# Binder replacements against a YqgE/AlgH family protein

The target was a YqgE/AlgH family protein from Gammaproteobacteria.

Target sequence: MIEQTINNSLLLAHPLGGDDFFSGSVVWIIDHQSSGSMGFILNKPAEISLERLLPKAPAILNQKRVLMGGPVQTDRLFFLTITDLGGRQANVDLAENLQDAIKCALDATATVIPMIGYAGWSAGQLETEIQRDVWLLTQPNLLDLLEQDCEHRYSAAQAGLGFDPLLMAPSRSDYQ

Starting minibinder: RTEEELLEEAMDIFLEEVGEPVDEEKIKIYKQYDKDGNLVFPLRVLLKNEDGLFYYQAVAKFNKKGRLFSFNFMAIKLN

Structure prediction before any mutation:
Amino acid sequence: MIEQTINNSLLLAHPLGGDDFFSGSVVWIIDHQSSGSMGFILNKPAEISLERLLPKAPAILNQKRVLMGGPVQTDRLFFLTITDLGGRQANVDLAENLQDAIKCALDATATVIPMIGYAGWSAGQLETEIQRDVWLLTQPNLLDLLEQDCEHRYSAAQAGLGFDPLLMAPSRSDYQ
Amino acid sequence: RTEEELLEEAMDIFLEEVGEPVDEEKIKIYKQYDKDGNLVFPLRVLLKNEDGLFYYQAVAKFNKKGRLFSFNFMAIKLN
């Protein structure tokens, strides 16, 4: 059986969800295990200048907009790497260090997104939140999504659902 | 044709795509109309079976004449 997994999937925070850290967010799940999950918010800028943090890094890297990747380890800088594999497919990974991030930034087939912090889920938590409509799964093309400015990524991801999440009725056991 | 008949058509296709027994009462349905007046049924279920935990979703769209013109199906293994 050929199946897709939640690894490398996009989560859209329900638009009527609470006013919390994840309100209005689009999250990429980079790793999902029975023990928990890790992801990065793709649509929220951080109020940090990478040029000021890494003034000696090449301009191709240190002039990139830094995103707020999540509430965990917000004092840590990550580099999300996206490699275009062709055929509307991408590989997403984390650079191991600054030098690898620089290499990826110079690679014409790759894109690097500097991130502060990450989003984490404990065992079973993400599955429960999906079941409760806290997160909506959507599968837009990641490369197309990243071509959009941060401020437009939520609506682009929402369009990929194929329906309007604001019109979701409260959950019931039968159709009304 | 009634909306209930259209939902039944969407449900039949969804169950065929899932391809295994599903308690239909556990399928979440969010009937809506889009801006063009098309009837839209998002259908979702989380199903535990011998192979794992699976998330199934479809979005069925019917035009004003009651004809299905879009059916998008997604299956994701969660565990």

None of these binders was made or tested, and all structures and binding effects are predictions.

## Q32F/R44S

In the starting design, the first reference, Gln32 touched target Asp164 and Leu167, and Arg44 formed a salt bridge with target Asp133. With Q32F/R44S, predicted affinity decreased. Phe32 lay against target Phe163 and Leu167, while Ser44 made no lasting contact. Losing the charge pair was a plausible cause, though neither replacement was isolated.

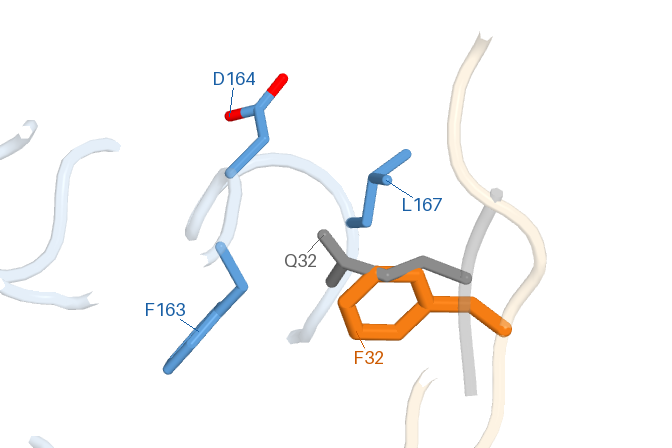
Q32F beside target Phe163, Asp164 and Leu167, with the old side chain gray, the new one orange and target residues blue. Here and below, any dashes link polar atoms that lie close in one sampled model; a bond that most other predictions lack is treated as absent in the text.

## K31H/R44K

This step replaced Lys31, which rested on target Tyr175, and Arg44, the partner of target Asp133. K31H/R44K was expected to leave binding about as it was. His31 had no stable contact, but Lys44 kept the salt bridge, suggesting that either positive side chain could serve.

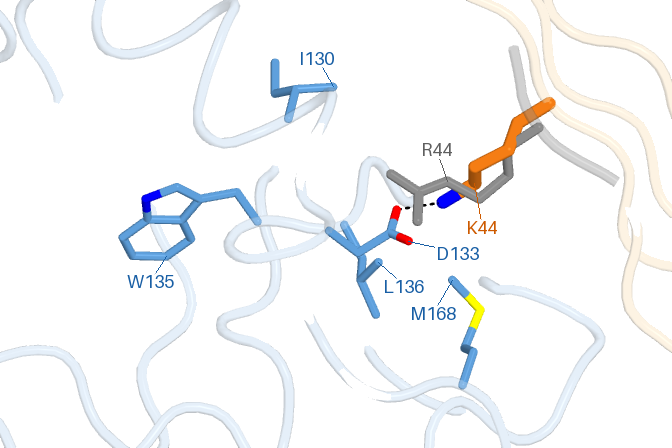
R44K near target Ile130, Asp133 and Met168.

## I29V/L46N/K61M/N79D

Ile29 grazed target Tyr175 and Leu46 lay on target Gln131, while Lys61 and Asn79 hydrogen-bonded to the target's Gly162 backbone and Glu127, respectively. With these replacements, the modelled complex was less stable. Asn46 bonded to the target's Gln131 backbone, but the other new residues disengaged, and binder Tyr30 lost its bond to target Asp133. The polar losses probably outweighed the gain.

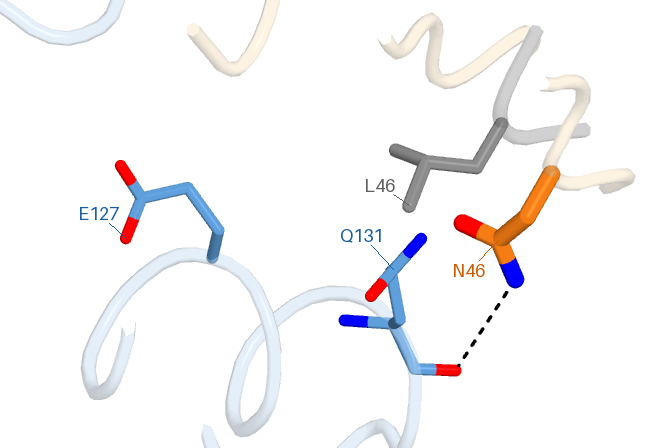
L46N beside target Glu127 and Gln131.

## F54K/L78M

Phe54 contacted target Glu3, and Leu78 sat against target Ile6 and Glu127, its backbone bonded to target His32. With F54K/L78M, the predicted grip was about the same. Lys54 only brushed its partner and binder Asn79 lost its hydrogen bond, but Met78 preserved leucine's contacts, as might suit a flexible nonpolar residue of similar size.

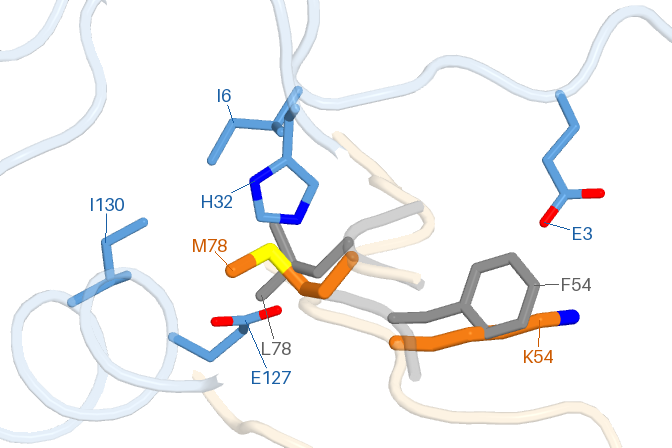
L78M and F54K with target Glu3, Ile6, His32 and Glu127.

## Y55D/L78Y

Tyr55 covered target Ile130 and Leu137, and Leu78 met target Ile6 and Glu127. Computed affinity for Y55D/L78Y fell far below the reference. Asp55 scarcely reached the target, and Tyr78 kept its packing but lost the backbone bond to target His32. A short, charged residue probably covered the nonpolar patch poorly, and the bulkier ring may have shifted the binder's end.

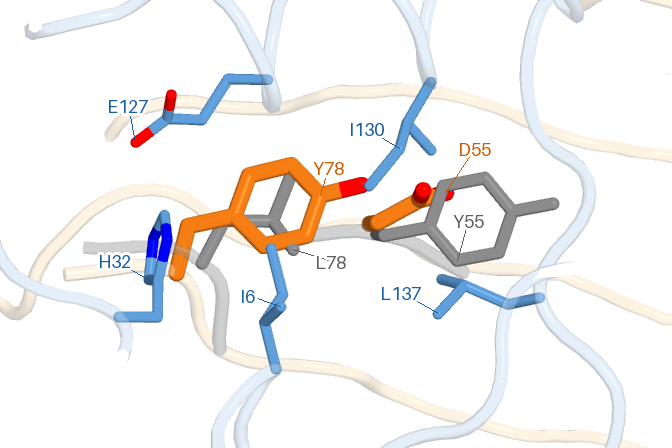
L78Y and Y55D with target Ile6, His32, Ile130 and Leu137.

## E4Q/Y30I/I76D/K77Q

Glu4 skimmed target Tyr175, and Tyr30 bonded to target Asp133. Ile76 lay along target Gln4, Thr5 and Ile6, while Lys77 paired backbones with that stretch. The replacements were expected to weaken binding. Ile30 touched target Leu167 and Met168 but lacked tyrosine's hydrogen bond, Asp76 made only glancing contact, and Gln77 lost the bond to target Ile6. Charge at a packing position may have loosened the strand pairing.

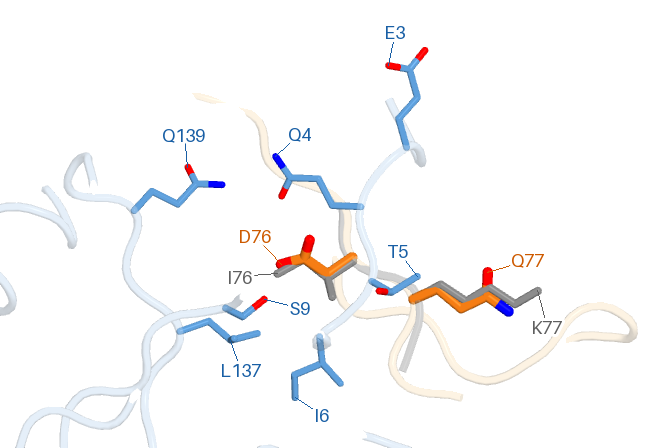
I76D and K77Q alongside target Gln4, Thr5 and Ile6.

## Q32I/L78M

Gln32 bonded to the backbone of target Asp164, and Leu78 touched target Ile6 and Glu127. With Q32I/L78M, the complex was predicted to be more stable, and this design became the reference. Ile32 traded the hydrogen bond for packing against target Phe163, Leu167 and Met168, while Met78 retained target Ile6 and His32. A better match to that nonpolar cluster was the likeliest explanation, although Q32I was never tried alone.

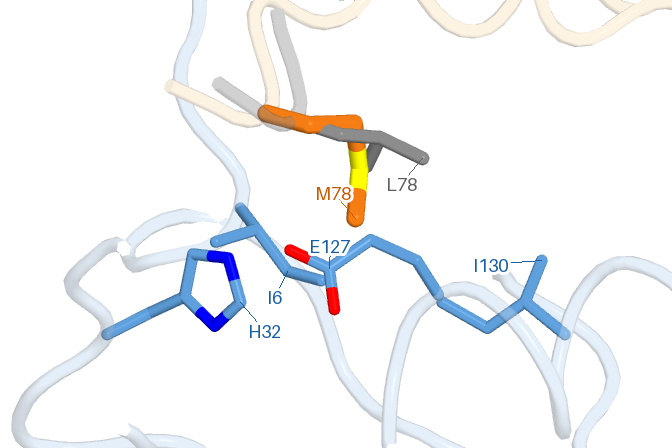
L78M among target Ile6, His32, Glu127 and Ile130.

## Y30L/I32Y/Q57R/K61P

Tyr30 and Lys61 bonded to target Asp133 and Gly162, respectively, Ile32 occupied the nonpolar cluster, and Gln57 grazed target Leu137. With these replacements, the modelled grip was far worse. Leu30 and Pro61 lost those bonds, and Tyr32 kept only target Leu167 from the cluster. New bonds from Tyr32 and Arg57 to the target backbone apparently could not compensate. Proline, lacking an amide hydrogen, may also have disturbed its strand.

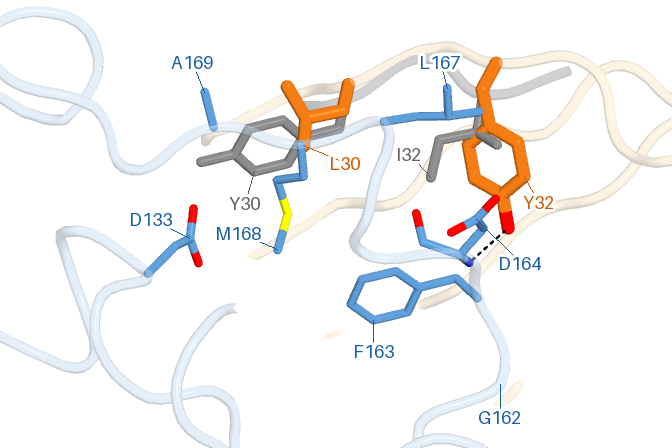
Y30L and I32Y near target Asp133, Phe163, Leu167 and Met168.

## I27V/I32V/V59I/N79D

Ile32 and Val59 both contacted target Phe163, while Ile27 and Asn79 brushed target Ser173 and Glu127, respectively. This variant's predicted affinity dropped sharply relative to the reference. Val32 and Ile59 kept their predecessors' partners, Val27 had none, and Asp79 grazed target His32. The contacts did not explain so large a loss.

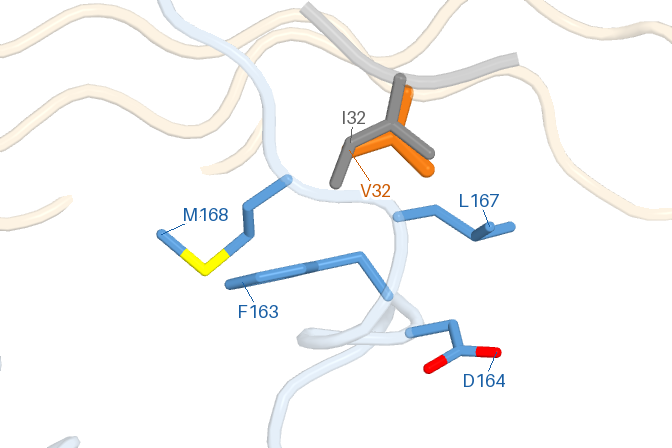
I32V beside target Phe163, Leu167 and Met168.

## E24K/V59P/I76E/K77I

Glu24 skimmed target Ser173, Val59 met target Phe163, Ile76 lay on target Thr5, Ile6 and Gln139, and Lys77 formed a salt bridge with target Glu3. This step was expected to weaken binding greatly. The binder could not be placed reliably, so its new contacts were unknown. A proline within a strand and another acid at position 76 were both plausible causes.

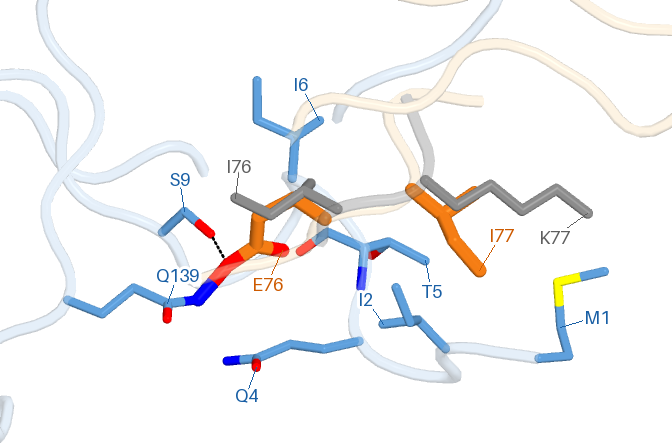
I76E and K77I with target Gln4, Thr5, Ile6 and Gln139.

## K28I/I29P/V40T/R44S

Lys28 and Arg44 formed salt bridges with target Asp133. Ile29 lightly touched target Ser171 and Arg172, as Val40 did target Phe163. Once these were replaced, the computed complex was less stable. Ile28 moved onto target Tyr175 and Pro29 paired backbones with target Ser171, but the salt bridges disappeared. As with the earlier R44S, the target's aspartate seemed to need a positive partner.

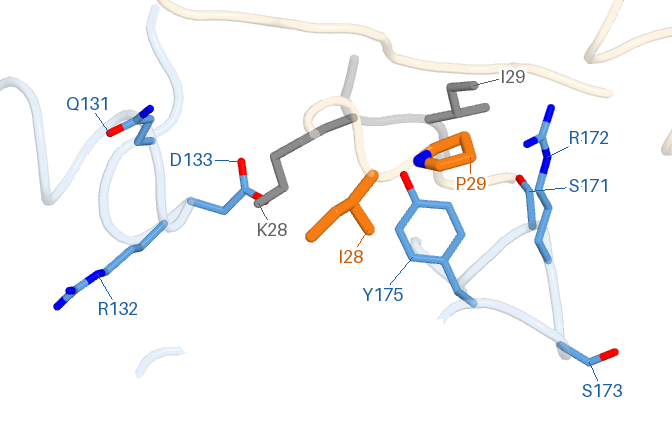
I29P and K28I near target Asp133, Ser171 and Tyr175.

## I27V/Q57S

Ile27 and Gln57 made only marginal contact with target Ser173 and Leu137, respectively. With I27V/Q57S, the binder was predicted to hold about as well as the reference. Neither smaller residue engaged the target, suggesting that the original contacts had contributed little.

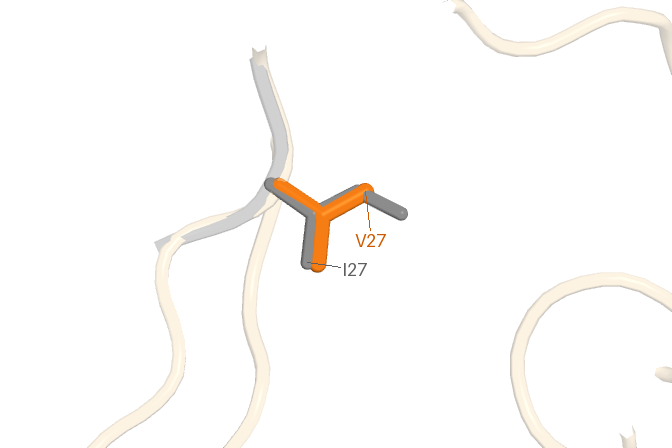
I27V, with no target residue close enough to be drawn.

## I29A/K31R/Q57A/I76V

Ile29 grazed target Ser171 and Arg172, Lys31 target Leu167 and Ala169, and Gln57 target Leu137. Ile76 rested on target Thr5, Ile6 and Gln139. Predicted affinity increased, making this variant the reference. Ala29 and Arg31 paired backbones with target Ser171 and Ala169, respectively. Val76 stayed on target Thr5 and Ile6, and Ala57 made no lasting contact. The added backbone pairing probably helped, but no single replacement could be credited.

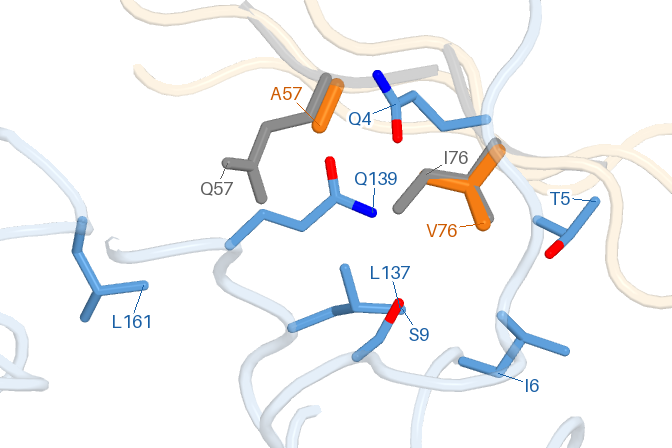
I76V and Q57A with target Thr5, Ile6, Leu137 and Gln139.

## R31H/P42Y/V45I/N79Q

Arg31 paired with target Ala169, Pro42 touched target Phe163, Val45 had no regular target partner, and Asn79 brushed target His32, Ser34 and Glu127. The replacements were expected to improve binding and were carried forward. His31 added hydrogen bonds to target Ala169 and Ser171, Tyr42 spanned target Phe163 and Met168, and Gln79 bonded to target Glu127. Ile45 remained off the interface. Broader nonpolar coverage and the new polar contacts may have acted together.

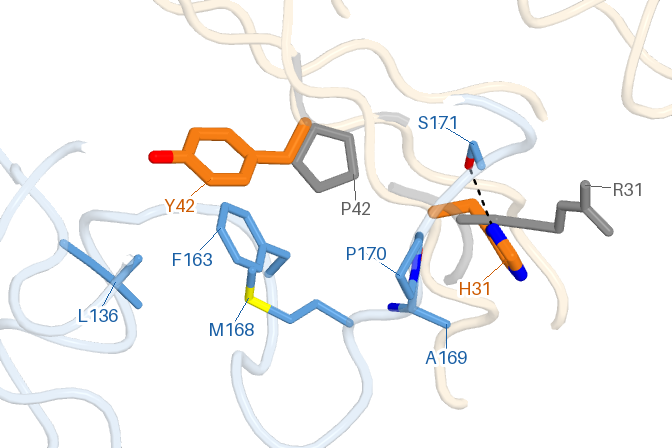
R31H and P42Y beside target Phe163, Met168, Ala169 and Ser171.

## E3S/K28L/Y33H/Y42P

Tyr42 covered target Phe163 and Met168, while Glu3, Lys28 and Tyr33 skimmed target Ser171, Gln131 and Leu167, respectively. With these replacements, the modelled complex was less stable, so the reference stood. Leu28 settled on target Gln131, which binder Arg44 released, and Pro42 did not reach target Met168. Ser3 and His33 made little or no contact. The result fitted a useful role for the ring at position 42 without isolating it.

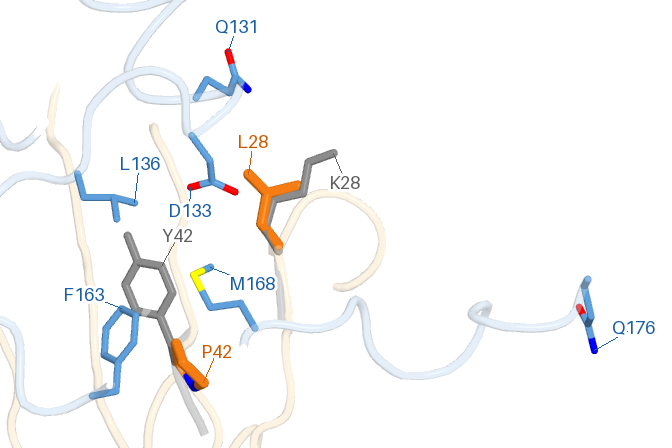
Y42P and K28L with target Gln131, Phe163 and Met168.

## I29A/K31H/Q32I/P42Y/V45I/Q57A/I76V/L78M/N79Q

The best design carried these accumulated replacements. It was predicted to bind far better than the start, with a confidently modelled interface.

Final sequence: RTEEELLEEAMDIFLEEVGEPVDEEKIKAYHIYDKDGNLVFYLRILLKNEDGLFYYAAVAKFNKKGRLFSFNFMAVKMQ

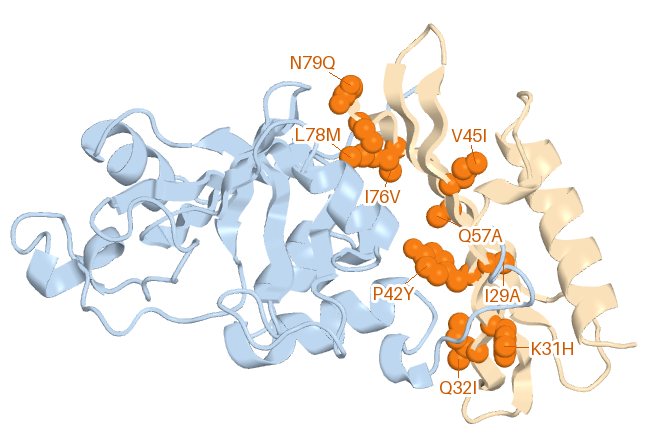
The final complex, with the target pale blue, the binder pale orange and side chains that differ from the start as orange spheres.

## What the predictions favored

The predictions favored nonpolar cover for target Phe163, Leu167 and Met168, supplied jointly by binder Ile32, Tyr42 and Val59. Elsewhere, aromatic Tyr55 covered target Ile130 and Leu137, while nonpolar Val76 and Met78 flanked Lys77, whose backbone paired with target Gln4 and Ile6.

The favored polar contacts came from a positive residue at binder position 44 and Tyr30, both facing target Asp133, from Lys61 at the target's Gly162 backbone, and from neutral Gln79 at target Glu127. Binder Ala29 and His31 bonded to target Ser171 and Ala169, although histidine had made no stable contact in an earlier background.

Changes to avoid, each seen only in combinations predicted to bind worse, included acids at binder positions 55, 76 or 79, serine at 44, proline at 59 or 61, aromatic rings at 32 or 78, and loss of Tyr30.